Our starting design is a 91-residue minibinder that lays its second and third helices, along with nearby loops, against a DUF2187 domain-containing protein from Limosilactobacillus. Every structure and effect we discuss comes from a model's prediction of the interface, and none is measured.

The target sequence, possibly one domain of the protein, is: MADFEIGDIVKGKKFGPLEHEFSGVVEKVYTNSIMVSIQDFDPSDKSGVNELNGRAVIRQKEAKMVKAVPREEKKDDEETAEDAKSSKKS

The binder starts as: NQTEELERKVIEILQRLINEFFRRYERLGVPPDAEELVSLAYTLMYNMARRYIRKLREVDDEEERRRIIERAEKRLRELADSFIRAMSGAD

Backbone model:
Amino acid sequence: MADFEIGDIVKGKKFGPLEHEFSGVVEKVYTNSIMVSIQDFDPSDKSGVNELNGRAVIRQKEAKMVKAVPREEKKDDEETAEDAKSSKKS
Amino acid sequence: NQTEELERKVIEILQRLINEFFRRYERLGVPPDAEELVSLAYTLMYNMARRYIRKLREVDDEEERRRIIERAEKRLRELADSFIRAMSGAD
Repeated sequence: MADFEIGDIVKGKKFGPLEHEFSGVVEKVYTNSIMVSIQDFDPSDKSGVNELNGRAVIRQKEAKMVKAVPREEKKDDEETAEDAKSSKKS
Repeated sequence: NQTEELERKVIEILQRLINEFFRRYERLGVPPDAEELVSLAYTLMYNMARRYIRKLREVDDEEERRRIIERAEKRLRELADSFIRAMSGAD
């Protein structure tokens, strides 16, 4: 389960007029998607990036993490829940 | 005023596609927490339509103008579809 935060760099595939994979910096995280500021893109998509004002939306299920911003503080607050996952798998 | 007529055609396409987009957004059921994405979609569709209107002003050939209008509708629909797909999250 990927956990995206503002500032992460992610890759997405095909959005709106874009025909190719692109990368961007996460600006906002929603339940099912992330909005990014586009960074790298195929040169043939330059016109499409301009049409998008440099922004795109990527489904969280399809986003690929490229570089995460530091997150160590969140791990310190998480209690280890006894994992009942094995009990629901019968 | 042939140019004005073609520009109106692009605006009519935009209005129709915005209405279709909104109905599709409503059909997502409980809307996702991405109301800002709906606003962004409207803004980008409007900006895209304006770019196609500018392209129509630069072209005198009637067949090429028709192709530009057809491409505008295709691109606007692809953009709307992309937003709907992204906001739904499921498939």

At one end of the interface, binder D33, E36 and L37 gather around target Y30 and T31. Along helix 2, L44 meets target L52 and N53, M48 lies against P17 and E51, and R51 also rests on E51. Helix 3 covers target F15 with L79, S82 and F83, reaches P17 with R75, and pairs R85 with E62. The binder's tail makes backbone hydrogen bonds to target R59. This design is the current lead, and each variant is built on, and compared with, whichever design holds that place.

We begin with L37K+R75K, a much poorer predicted binder. Lysine at 75 keeps the arginine's contacts with target P17. Lysine at 37 still lies against target Y30 and V57, and adds a hydrogen bond to S33. Placing a charge on that greasy patch may cost more than the bond repays, but the two edits are not separated here.

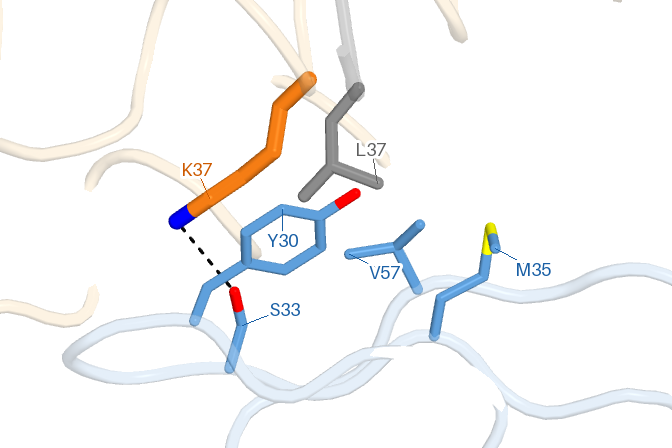
L37K is shown with target Y30, S33, M35 and V57, the old side chain in gray, the new one in orange and the target's residues in blue. Dashes in these pictures mark polar contacts in a single prediction; the text follows the consensus of the predictions, so the two can differ.

With S82P, computed binding goes down sharply. The serine sits against target F15 and hydrogen-bonds to the backbone of G16, and with proline the model cannot place the binder reliably. Proline lacks the hydroxyl and probably distorts helix 3 just where it meets the target.

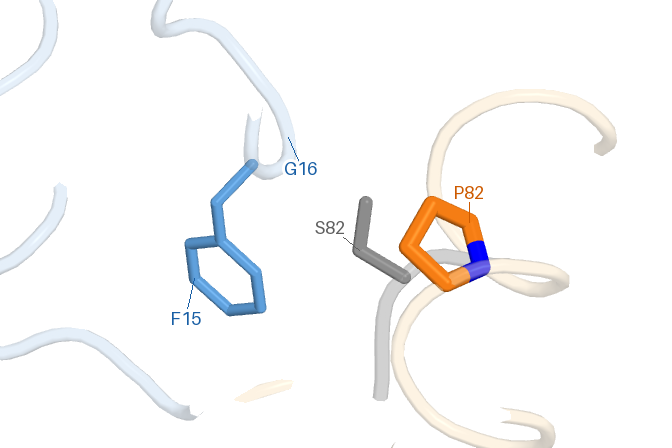
S82P is shown with target F15 and G16.

D91N scores about level with the current lead in the prediction. The terminal aspartate only grazes target R59. Asparagine hydrogen-bonds to target K61, and the backbone of binder S88 picks up R59, yet these bonds at a presumably mobile chain end bring no evident gain.

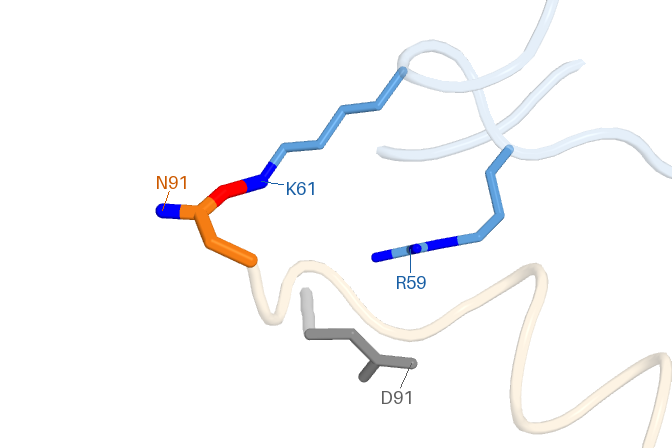
D91N appears beside target R59 and K61.

Next door, A90F leaves computed binding essentially unchanged. Alanine's backbone hydrogen bond to target R59 gives way to a glancing contact, so that bond looks dispensable, and the ring seems to find no pocket.

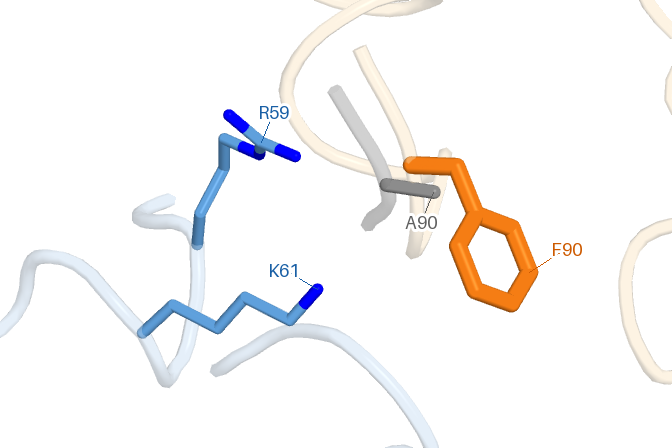
A90F appears with target R59 and K61.

M87F comes out behind in the prediction. Methionine only brushes target N32, whereas the phenylalanine's backbone hydrogen-bonds to it. The contacts do not explain the decline.

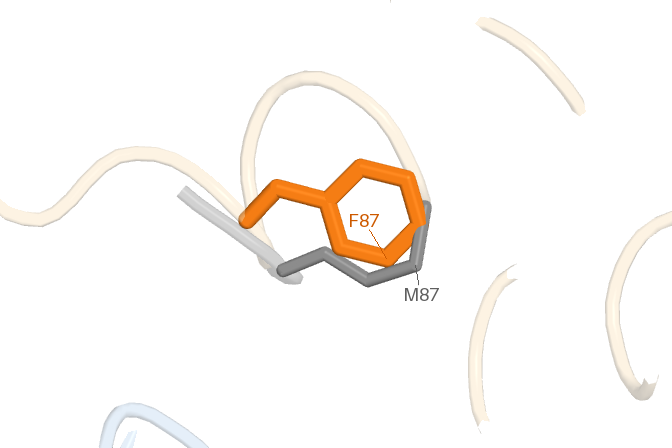
M87F is shown alone, with no target residue near enough to draw.

R51I is a better predicted binder and becomes the current lead. Both side chains lie against target E51, and the arginine makes no salt bridge there despite its opposite charge. A compact hydrophobic residue may cover the glutamate's carbon stem with less flexibility to give up on binding.

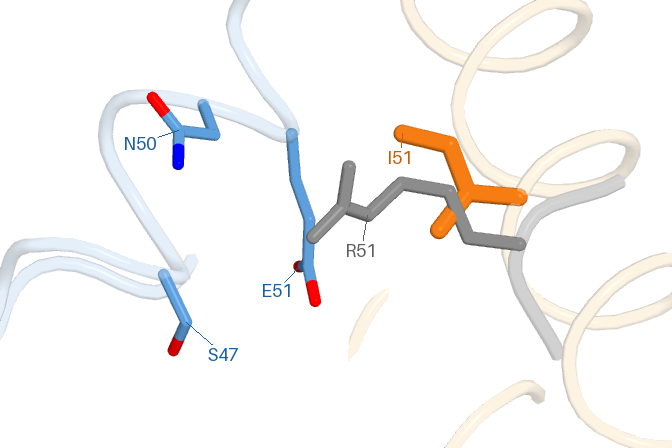
R51I is shown among target S47, N50 and E51.

P31R+Y52D is far less likely to bind, by the model. In the current lead, binder P31 rests on target T31, while binder Y52 lies against target E51 and hydrogen-bonds to it. The variant has no dependable docked position. Aspartate would remove the ring and set a negative charge beside E51, though losing the loop's rigid proline could also matter.

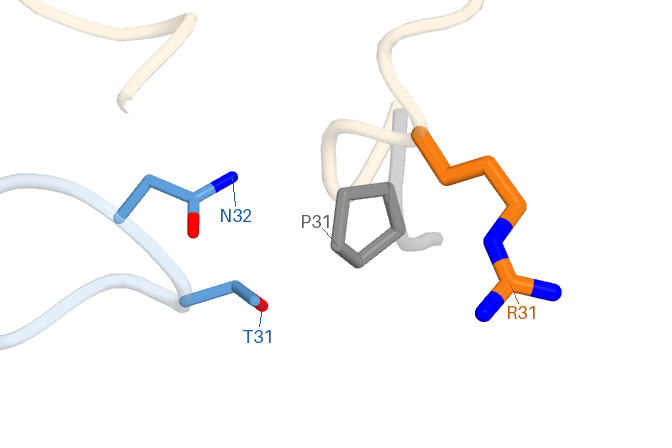
P31R is shown with target T31 and N32.

T43E makes no real difference to computed binding. Threonine has no consistent partner on the target, and glutamate only skims target N53 and R55, forming no salt bridge. The position appears peripheral.

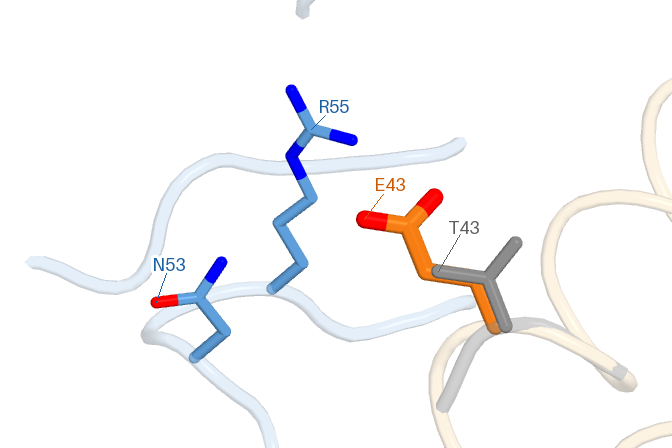
T43E appears near target N53 and R55.

R75A finishes about even with the current lead in the prediction. Arginine rests on target P17, while alanine hardly reaches P17 or E51. Elsewhere, binder L79 gains contact with target G16, and binder E36 loses its hydrogen bond to Y30. The long arginine seems to contribute little on balance, which makes L37K the likelier culprit in our first variant.

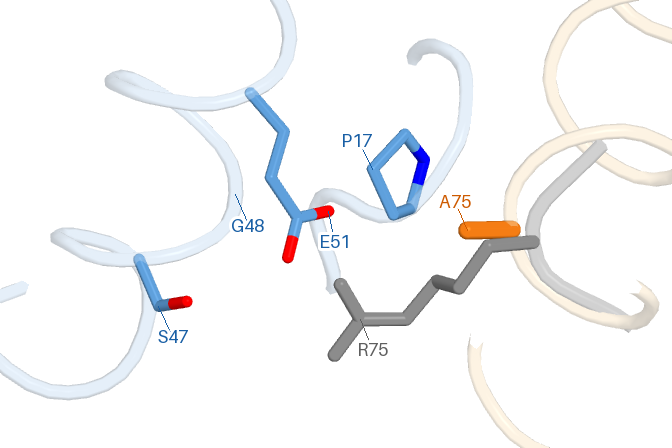
R75A is shown with target P17, S47, G48 and E51.

With A90M, computed binding again holds steady. The backbone bond to target R59 is traded for contact with N32, and binder E36 once more lets go of its bond to Y30. As with phenylalanine, extra bulk at 90 brings no apparent benefit.

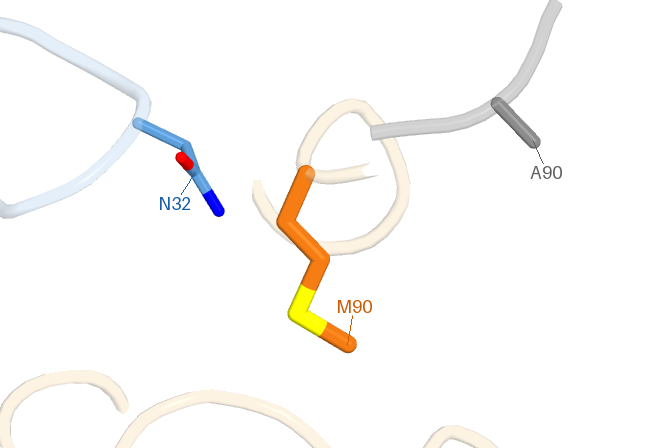
A90M is shown by target N32, with the old binder laid onto the new pose.

E36Q scores above the current lead in the prediction and replaces it, with R51I retained. Glutamine gives up the salt bridge to target K28 and the hydrogen bond to Y30, but stays against the tyrosine ring. Meanwhile binder P32 meets target T31, binder R75 reaches S47 and E51, and binder L37 leaves V57. A neutral side chain may be cheaper to bury against Y30, or may let the binder settle differently.

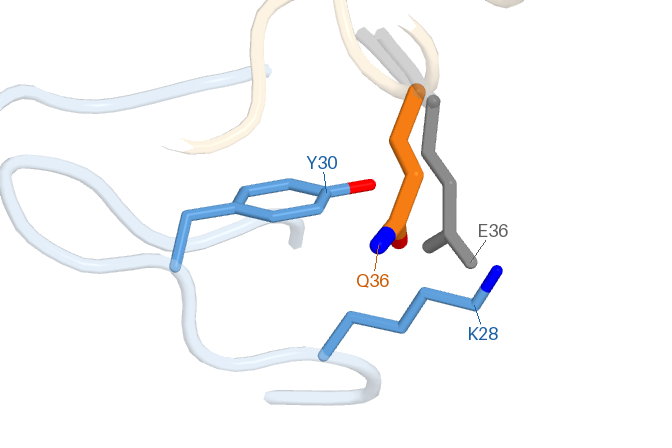
E36Q appears with target K28 and Y30.

L37Y+E78K is a poorer predicted binder. Tyrosine keeps leucine's contact with target Y30, and lysine keeps glutamate's contact with target G16 while adding a salt bridge to E19. The backbone of binder M87 also bonds to target N32. However, binder P32 and Q36 lose their hold on target T31 and Y30. The larger ring may crowd its neighbors, although E78K cannot be cleared of blame.

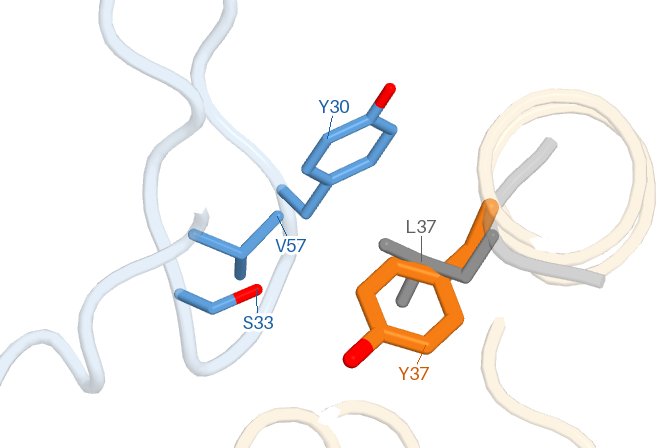
L37Y is shown with target Y30, S33 and V57.

M48K falls far behind in the prediction. Methionine lies across target P17 and E51, and lysine exchanges that packing for a salt bridge to E51. Binder Y52 loses its contacts with E51, and P32 leaves target T31, while Q36 and L37 gain contacts around target K28, Y30 and V57. The inference is that position 48 needs a close nonpolar fit, which charge pairing does not replace.

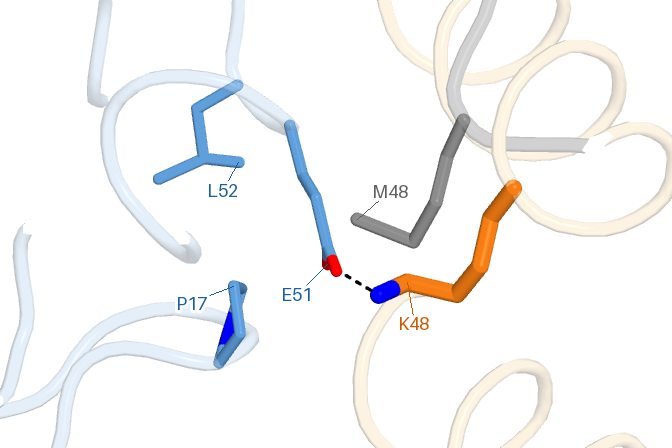
M48K is shown among target P17, E51 and L52.

M48P also scores far below the current lead in the prediction, and the model finds no convincing way to dock it. Proline is too short to reproduce methionine's reach to target P17 and E51, and it probably disrupts helix 2.

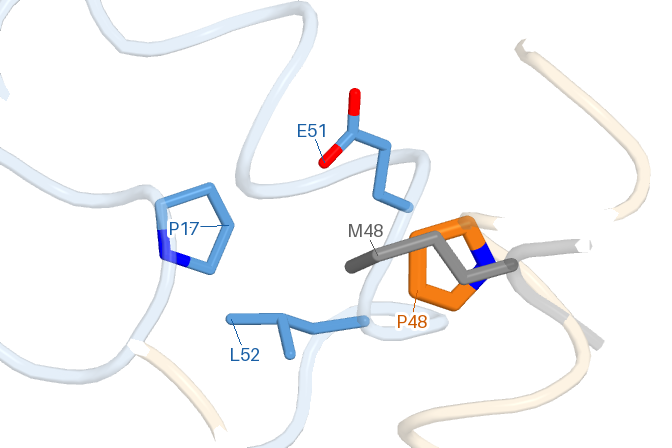
M48P appears with target P17, E51 and L52.

With N47H+R75H, computed binding goes up, and both edits join R51I and E36Q in the current lead. Asparagine at 47 only brushes target R55, whereas histidine hydrogen-bonds to the backbone of target N50 and lies against E51 and N53. At 75, histidine stays on target P17 and hydrogen-bonds to E51, giving up arginine's salt bridge there and its bond to S47. Histidine offers both a flat packing surface and polar nitrogens, which plausibly suits this polar helix of the target. Position 47 gains more obviously in contacts, but the credit belongs to the pair.

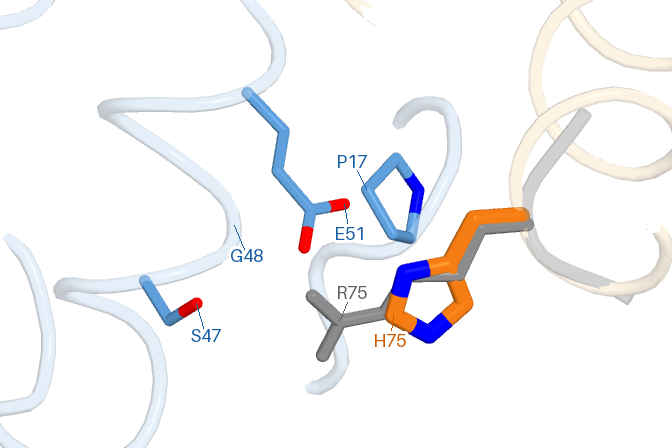
R75H is shown with target P17, S47, G48 and E51.

Y52L is much less likely to bind, by the model. Leucine replaces the ring and hydroxyl that both engage target E51, and the binder's placement becomes uncertain. Since leucine is itself hydrophobic, greasiness alone seems insufficient here.

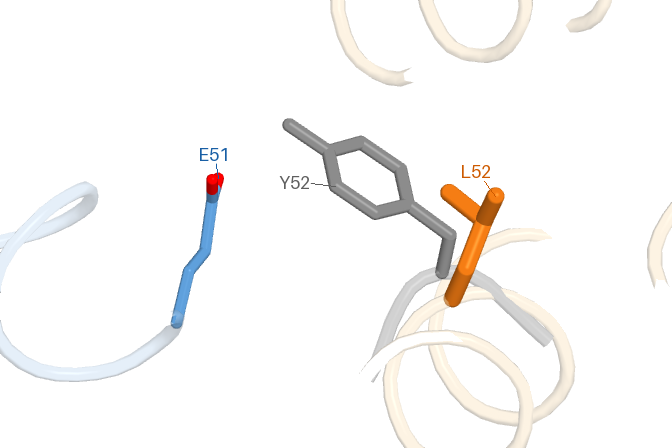
Y52L appears beside target E51, with the variant laid onto the earlier design's pose.

I11L+I51V is about as good a predicted binder as the current lead. Position 11, in helix 1, has no regular contact with the target either way. Valine at 51 touches target E51 as isoleucine does, consistent with a modest branched side chain being enough.

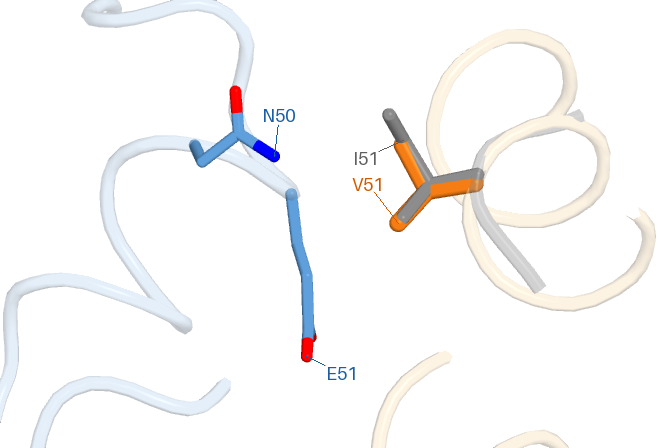
I51V is shown with target N50 and E51.

For M48Y+R85Y, computed binding drops steeply, and no trustworthy arrangement of the complex emerges. Tyrosine may be too bulky for methionine's place against target P17 and E51. At 85, the edit removes an arginine that sits near the like-charged target R59 but forms a salt bridge with E62. Either change could be responsible, though position 48 has already proved sensitive.

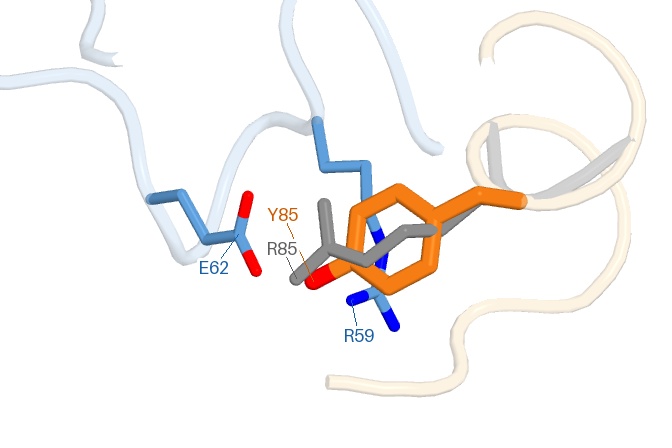
R85Y appears with target R59 and E62, the variant laid onto the earlier design's pose.

Y52F+K55R comes out roughly level in the prediction. Phenylalanine loses the hydrogen bond to target E51 but keeps the ring contact. Arginine at 55 preserves lysine's salt bridge to E51, lies against that residue and adds a hydrogen bond to target S47, while binder H75 also closes on E51. Set beside Y52L, this suggests that the ring matters more than the hydroxyl, although K55R may be compensating.

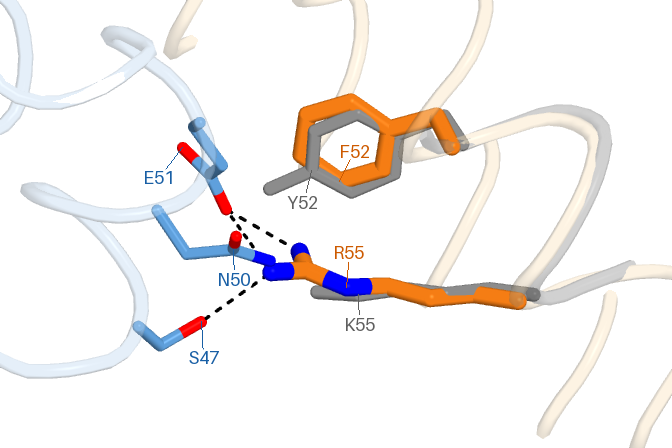
Y52F+K55R is shown with target S47, N50 and E51.

The best design overall is therefore E36Q+N47H+R51I+R75H, a far better predicted binder than the start, with a confidently modelled interface.

Its sequence is: NQTEELERKVIEILQRLINEFFRRYERLGVPPDAEQLVSLAYTLMYHMARIYIRKLREVDDEEERRRIIERAEKHLRELADSFIRAMSGAD

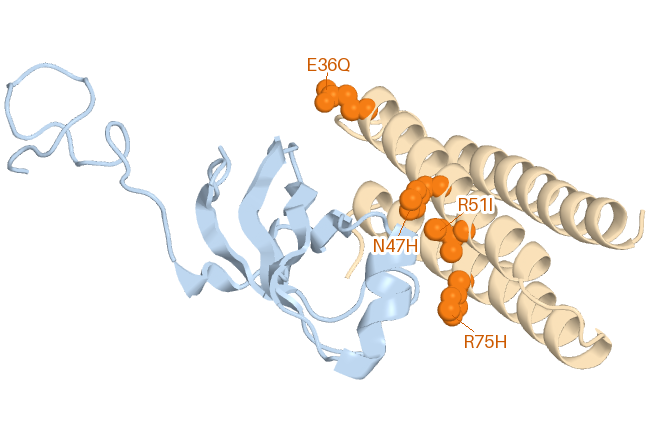
The whole final complex is shown with the target in pale blue, the binder in pale orange and the side chains that differ from the start as orange spheres.

So what does this target want? The predictions favor a close-fitting surround for target E51 and neighboring P17. On the binder, that means methionine at 48, an aromatic ring at 52 and a compact hydrophobic residue at 51, with histidines at 47 and 75 favored as a pair and a positive side chain at 55 supplying the salt bridge.

Around target Y30 and T31, they favor neutral glutamine over glutamate at binder 36 and, more tentatively, leucine at 37. Over target F15 and G16, they favor an intact helix 3 with serine at 82. Binder D33, L44, L79 and F83 also carry contacts, though none is varied, and R85 is changed only in a pair. Positions 43, 90 and 91 appear tolerant and offer little.

The predictions argue against proline in the contacting helices, lysine at 48, leucine at 52 and phenylalanine at 87. Throughout, an added salt bridge or hydrogen bond is a poor guide to computed binding, especially when it comes at the expense of packing.